# A helical minibinder against a CopG-family ribbon-helix-helix protein

The site considered here poses a problem of mixed chemistry. It is built mostly from helices whose leucine, valine, methionine and alanine side chains lie among lysines and other charged groups, so a binder must cover nonpolar surface while accommodating the charges beside it. The target is a ribbon-helix-helix protein of the CopG family from Nitrososphaerota, and the sequence may represent one domain of it.

Target sequence: MPSSYNLPEIVKKEIDELVKSGYYSSKSDVVKDALRYMLSNKKNLRLAAAVGLYKKGEVTLGKAAEIADVSILEFKERLKEYGIKRIIEAESASKMDSAIEKIKSRYG

Starting design, a 63-residue minibinder: DELVEDLKLMSFAAAIVYGPAGRRILARFEELERRSKESGEPPDLDEMIDIFASIVEVIAANQ

Predicted structure:
Amino acid sequence: MPSSYNLPEIVKKEIDELVKSGYYSSKSDVVKDALRYMLSNKKNLRLAAAVGLYKKGEVTLGKAAEIADVSILEFKERLKEYGIKRIIEAESASKMDSAIEKIKSRYG
Amino acid sequence: DELVEDLKLMSFAAAIVYGPAGRRILARFEELERRSKESGEPPDLDEMIDIFASIVEVIAANQ
């Protein structure tokens, strides 16, 4: 039974063929173009990327909203949905209880 | 480098949108980036392509 053809394997083979055919000069160029296409055409991904940049401290709130192409007010609402809400809630619970900082193990 | 930064952005996005599967992708990227910084070498291209292919799989599974 052919279990050797799954989507990641197919994607890697297509990248190789695009370079081999001369359509792209390098695998790096294929992946870079694909990533830019995905971010340009999937608003949820662009918003999530902006949230990630903001959480990492790489951009201001205003810049993140601009990247996501939404108002600052809307961006704040999306922060709550995508994980900042859980961090805020954990800090609130910590204030009510003694300090609890086991959040590093929640990435599981 | 534009590829590394674009892949980082997508890995963060995946972690936020696609739950545990996305968080595993981000963990793989962060480990790749950590090894690159420790070695002083650029991130391995084949590993970046593997991460990208996994992102595509996760996106397709959640269509």

All structures and changes in binding described here are computed predictions, and none has been measured.

The binder's first helix runs across the target from Ser28 and Leu35 to Ala48, Gly52 and Lys56. Its third helix covers a region that includes the target's Pro8, Val11, Ile15 and Val31. Each variant carries one mutation and is compared with the working design, the best obtained up to that point.

## The first helix along the target's helical face

The binder bearing Asp6 to Glu is predicted to engage the target about as tightly as the working design does. Asp6 lies against the target's Leu35. Glutamate, longer by one methylene, keeps that contact and reaches the target's Arg36 to form a salt bridge. The new ion pair may pay little because both partners give up hydration and flexibility to form it. Asp6 is retained.

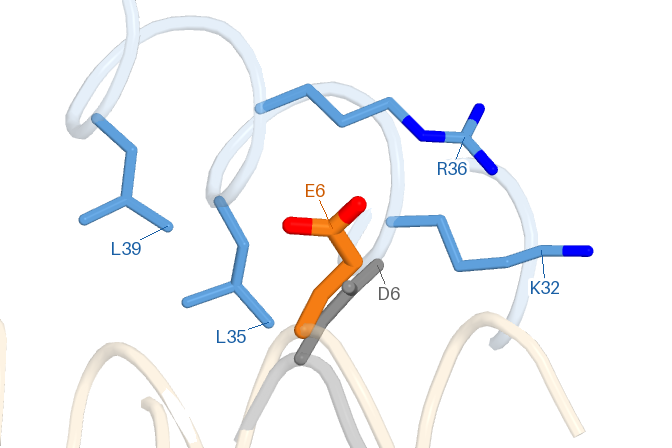
Asp6 to Glu beside the target's Lys32, Leu35, Arg36 and Leu39, with the old side chain in gray, the new one in orange and target residues in blue. Each close-up shows one of several predicted models, with close polar atoms joined by dashes; the text counts only contacts that most of the models share.

The Ala13 to Leu variant's predicted affinity is lower than that of the working design. Ala13 nestles among the target's Leu45, Ala48 and Ala49, whereas leucine holds only Ala49. Nearby, the binder's Val17 gains Ala48, but its Leu9 loses Ala49, Phe12 loses Lys56 and Ile16 loses Ala48. This spreading disturbance suggests that the helices approach too closely here for a large side chain, which levers them out of position. Alanine stays.

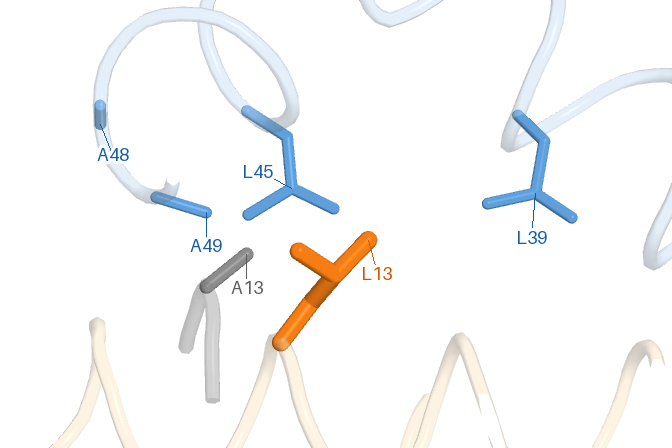
Ala13 to Leu with the target's Leu39, Leu45, Ala48 and Ala49.

Changing Phe12 to Asn leaves the modelled affinity about where it is. The phenyl ring rests on the target's Gly52 and Lys56, while asparagine touches Leu53 and hydrogen-bonds to Lys56. A polar interaction apparently makes up for the lost ring packing, so the position need not be strongly hydrophobic. The working design is unchanged.

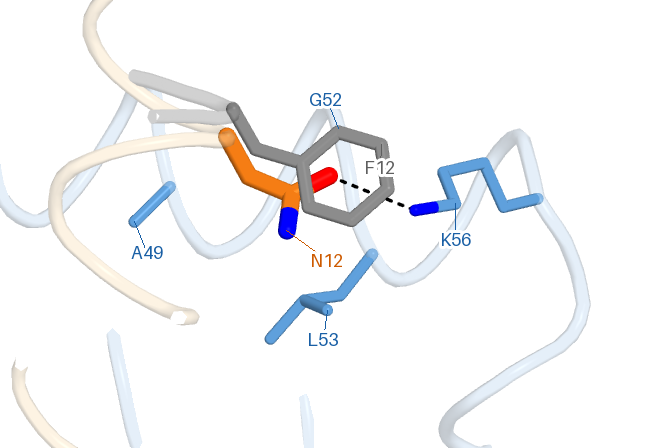
Phe12 to Asn with the target's Ala49, Gly52, Leu53 and Lys56.

In silico, the Leu3 to Gly variant's affinity is on par with that of the working design. Leu3, near the start of the helix, sits against the target's Ser28 and Val31. Glycine only grazes Lys32 and Leu35, and the binder's Tyr18 also loses contact with the target's Leu45. That the side chain can be removed suggests its packing contributes little. The mutation is not adopted.

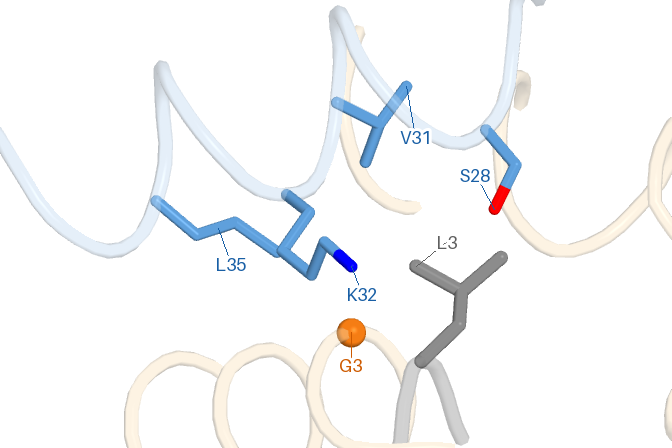
Leu3 to Gly with the target's Ser28, Val31, Lys32 and Leu35.

The binder bearing Phe12 to His is predicted to hold the target more tightly than the working design does. Histidine keeps the target's Gly52 and Lys56 and adds Leu53. Elsewhere, the binder's Asp6 gains Leu39, its Leu9 and Tyr18 lose Leu53 and Leu45 respectively, and its Glu30 comes near the like-charged Glu58 of the target.

Asparagine also reaches Leu53, so that contact alone cannot explain the gain. Imidazole plausibly combines a flat face, suited to lying over a glycine, with enough polarity for the neighborhood of a lysine. This variant becomes the working design.

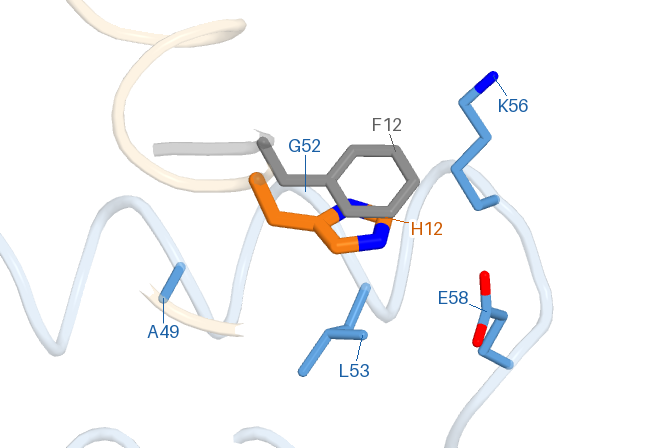
Phe12 to His with the target's Ala49, Gly52, Leu53, Lys56 and Glu58.

## The surface around the target's Leu35

The Leu7 to Gly variant's computed affinity is far lower than that of the working design. Leu7 packs against the target's Leu35, and with glycine in its place the binder cannot be positioned on the target with confidence. No new contacts can therefore be assigned. Loss of the leucine pairing is a likely cause, although the side chain may also support the binder's own fold. Leu7 is kept.

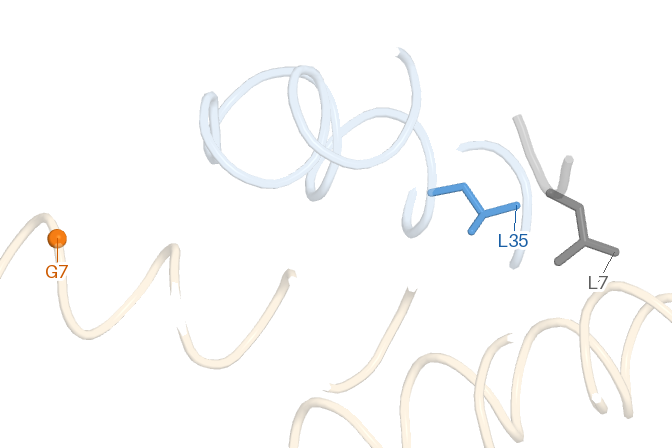
Leu7 to Gly, laid onto the earlier design's pose, with the target's Leu35.

Mutating Met10 to Ile weakens predicted affinity. Methionine stretches across the target's Leu35, Leu39 and Leu45. Isoleucine keeps Leu35 and touches Met38, but gives up Leu39 and Leu45. Both residues are nonpolar, which points to shape: a flexible, unbranched chain can reach surfaces that a shorter, β-branched one cannot. Methionine remains.

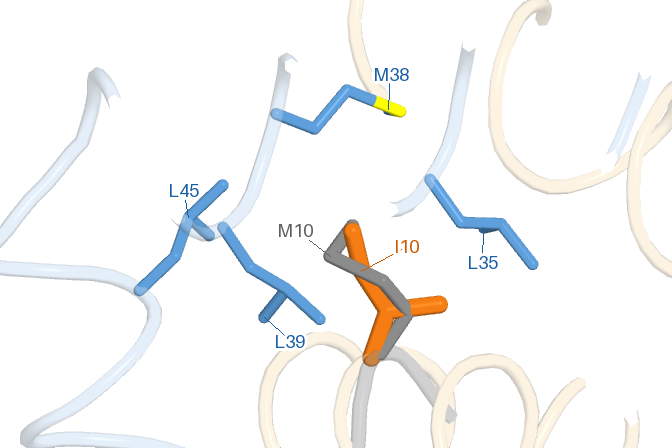
Met10 to Ile with the target's Leu35, Met38, Leu39 and Leu45.

In silico, the Leu7 to Glu variant's affinity falls far below that of the working design. The packing of leucine on the target's Leu35 again gives way to a complex with no reliable arrangement. Glutamate has a substantial side chain and suits helices much better than glycine, so the shared outcome suggests a need for nonpolar bulk. A carboxylate would be costly to dehydrate against a leucine. The mutation is discarded.

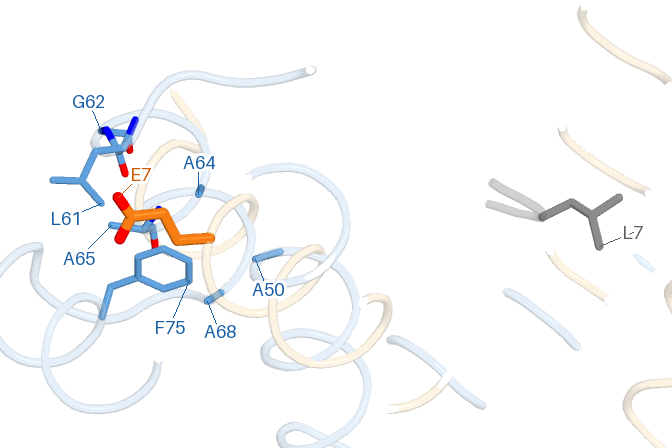
Leu7 to Glu, laid onto the earlier design's pose, with the target's Ala50, Leu61, Gly62, Ala64, Ala65, Ala68 and Phe75.

The binder bearing Leu3 to Tyr is expected to engage the target far less tightly than the working design does. Leu3 here contacts the target's Ser28, Val31 and Lys32, and tyrosine keeps Ser28 and Lys32 but misses Val31. Since glycine also lacks Val31 and is tolerated, that loss is an insufficient explanation. More probably, the large, rigid ring fits poorly and hinders the seating of the helix. Leu3 stays.

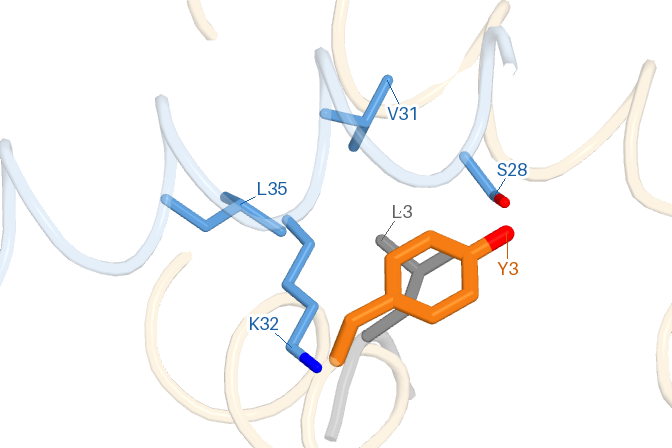
Leu3 to Tyr with the target's Ser28, Val31, Lys32 and Leu35.

## The middle and far end of the first helix

The Ala15 to Gly variant's predicted affinity is higher than that of the working design. Neither residue makes steady contact with the target, and the only new packing is between the binder's Lys8 and the target's Leu53. Glycine usually destabilizes helices, and the local contacts do not explain the gain, though a small adjustment of the helix is possible. Gly15 joins His12 in the working design.

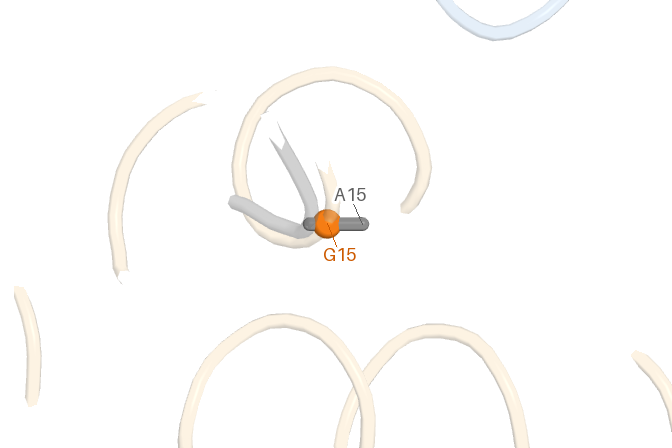
Ala15 to Gly, with no target residue close enough to be drawn.

Replacing His12 with Tyr lowers the modelled affinity. Tyrosine touches the same target residues as histidine, namely Gly52, Leu53 and Lys56. However, the binder's Lys8 loses Leu53, its Met10 loses a contact with Met38 that comes and goes between models, and its Glu30 moves away from Glu58. The larger ring may displace the helix a little, which would agree with histidine also outperforming phenylalanine. His12 is retained.

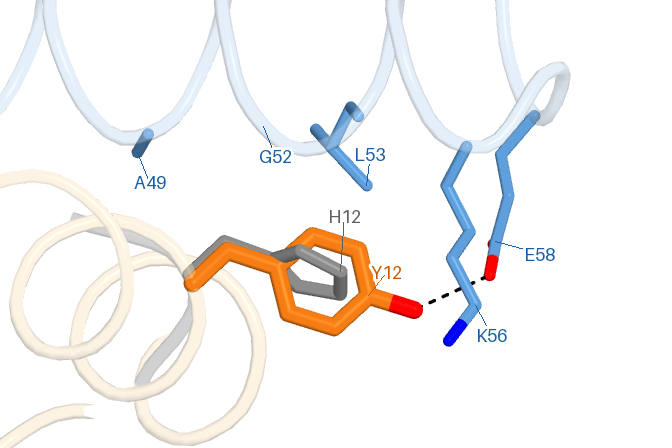
His12 to Tyr with the target's Ala49, Gly52, Leu53, Lys56 and Glu58.

In silico, the Met10 to Val variant's affinity declines relative to the working design. Methionine here spans the target's Leu35, Met38, Leu39 and Leu45, while valine reaches only Leu35 and Leu39. The binder's Asp6 also loses Leu39, and its Glu33 leaves the vicinity of the target's Glu58. Valine and isoleucine both miss Leu45, supporting the inference that this position needs reach. Methionine is kept.

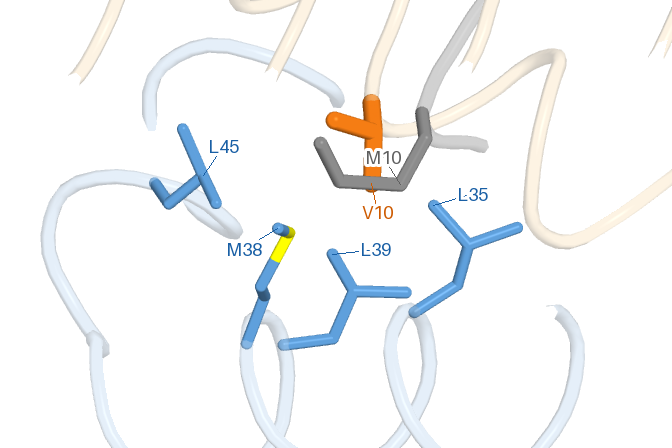
Met10 to Val with the target's Leu35, Met38, Leu39 and Leu45.

The binder bearing Val17 to Leu is predicted to engage the target more tightly than the working design does. Valine only brushes the target's Ala48, Tyr82 and Glu89, whereas leucine settles against Ala48. The added length seems to close a gap, and leucine is also the better helix former. The gain comes even though the binder's Met10 and Phe52 both lose contact with the target's Met38. Leu17 is carried forward with His12 and Gly15.

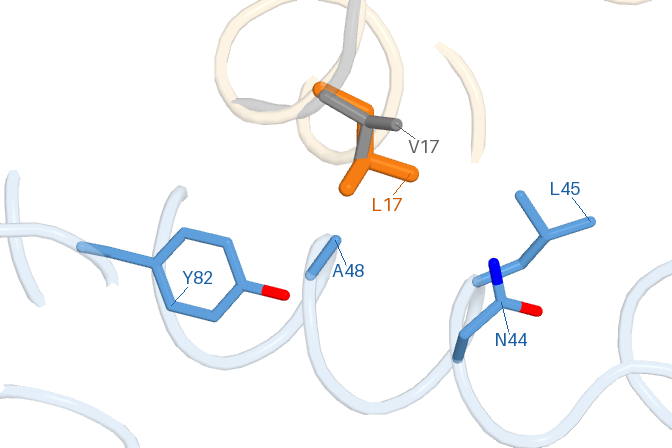
Val17 to Leu with the target's Asn44, Leu45, Ala48 and Tyr82.

## The pocket at the target's Val31 and the rim at its Lys55

The computed affinity of the variant with Phe52 to Leu, in the binder's third helix, is far lower than that of the working design. Phe52 occupies a nonpolar pocket lined by the target's Val11, Ile15, Val31, Ala34 and Leu35. Leucine contacts only Val31 and Leu35. The binder's Met10 gains Met38 and its Ile49 gains Val31, while its Lys8 loses Leu53 and its Glu33 moves away from Glu58. These shifts apparently cannot compensate for an underfilled pocket, and Phe52 stays.

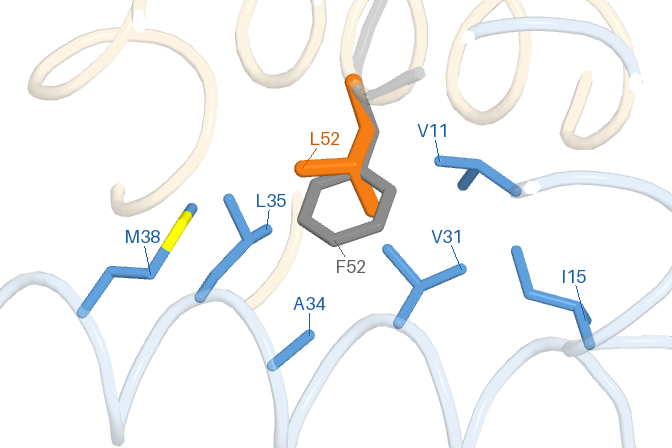
Phe52 to Leu with the target's Val11, Ile15, Val31, Ala34, Leu35 and Met38.

Changing Ile16 to Glu leaves predicted affinity essentially as it is. Isoleucine, in the first helix, covers the target's Ala48, Val51, Gly52 and Tyr82. Glutamate keeps all of these except Val51 and forms a salt bridge with Lys55. Its methylenes can presumably supply some packing while its carboxylate points toward the lysine, making for an even exchange. The working design keeps Ile16.

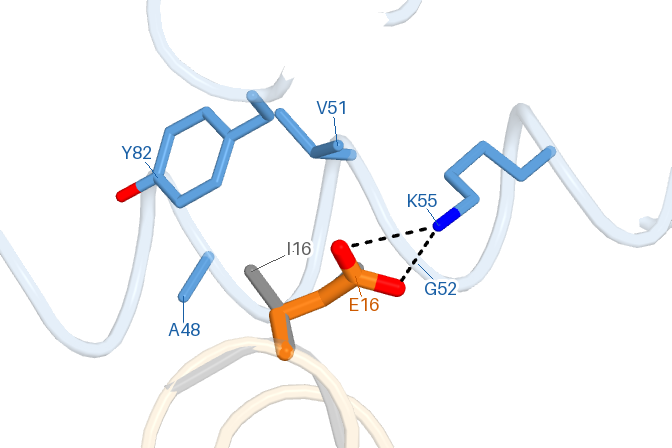
Ile16 to Glu with the target's Ala48, Val51, Gly52, Lys55 and Tyr82.

In silico, the Phe52 to Gln variant's affinity drops sharply relative to the working design. Like leucine, glutamine holds the target's Val31 and Leu35 but loses Val11, Ile15 and Ala34. The binder's Met10 gains Met38, and its Ile49 loses Lys12. An amide is poorly suited to a nonpolar pocket, but leucine also suffers a large loss, so the common cause is probably the missing volume and breadth of the ring. Phenylalanine is retained.

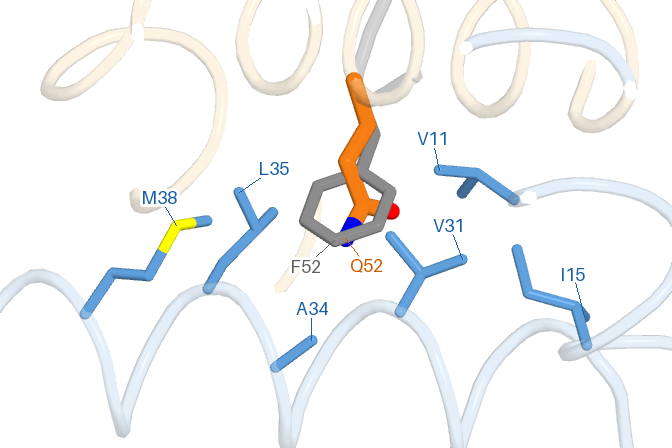
Phe52 to Gln with the target's Val11, Ile15, Val31, Ala34, Leu35 and Met38.

## The assembled interface

The best design overall carries Phe12 to His, Ala15 to Gly and Val17 to Leu. It is predicted to bind far better than the starting design, and its interface is modelled with confidence.

Final design: DELVEDLKLMSHAAGILYGPAGRRILARFEELERRSKESGEPPDLDEMIDIFASIVEVIAANQ

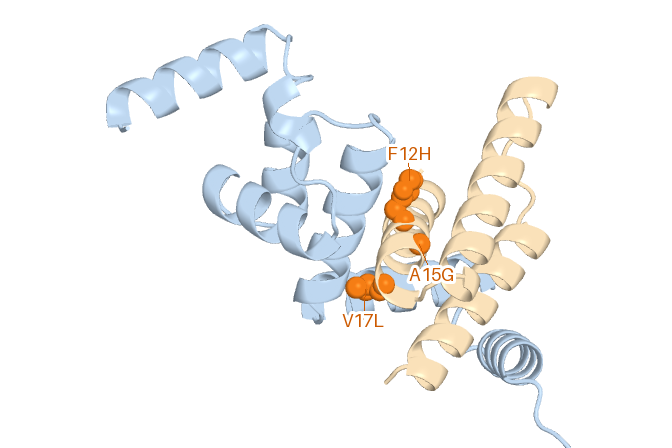
The whole final complex, with the target in pale blue, the binder in pale orange and the side chains that differ from the start as orange spheres.

The predictions favor a binder built around a well-fitted nonpolar core. Position 52 needs a broad ring such as phenylalanine for the pocket between the target's Val11, Ile15, Val31, Ala34 and Leu35. Position 7 favors leucine against the target's Leu35, and position 10 the long, flexible methionine that extends to the target's Leu45.

Farther along the first helix, the predictions favor a small alanine at position 13, a compact, polar histidine at position 12 over the target's Gly52, and a leucine at position 17 that reaches the target's Ala48. Glycine at position 15 is also favored, for reasons that remain unclear. Positions 6 and 16 accept glutamate, but the resulting salt bridges bring no predicted gain.

The changes to avoid, on these predictions, are a smaller side chain at position 52, glycine or an acidic residue at position 7, β-branched residues at position 10, added bulk at position 13 and a large ring such as tyrosine at position 3 or 12.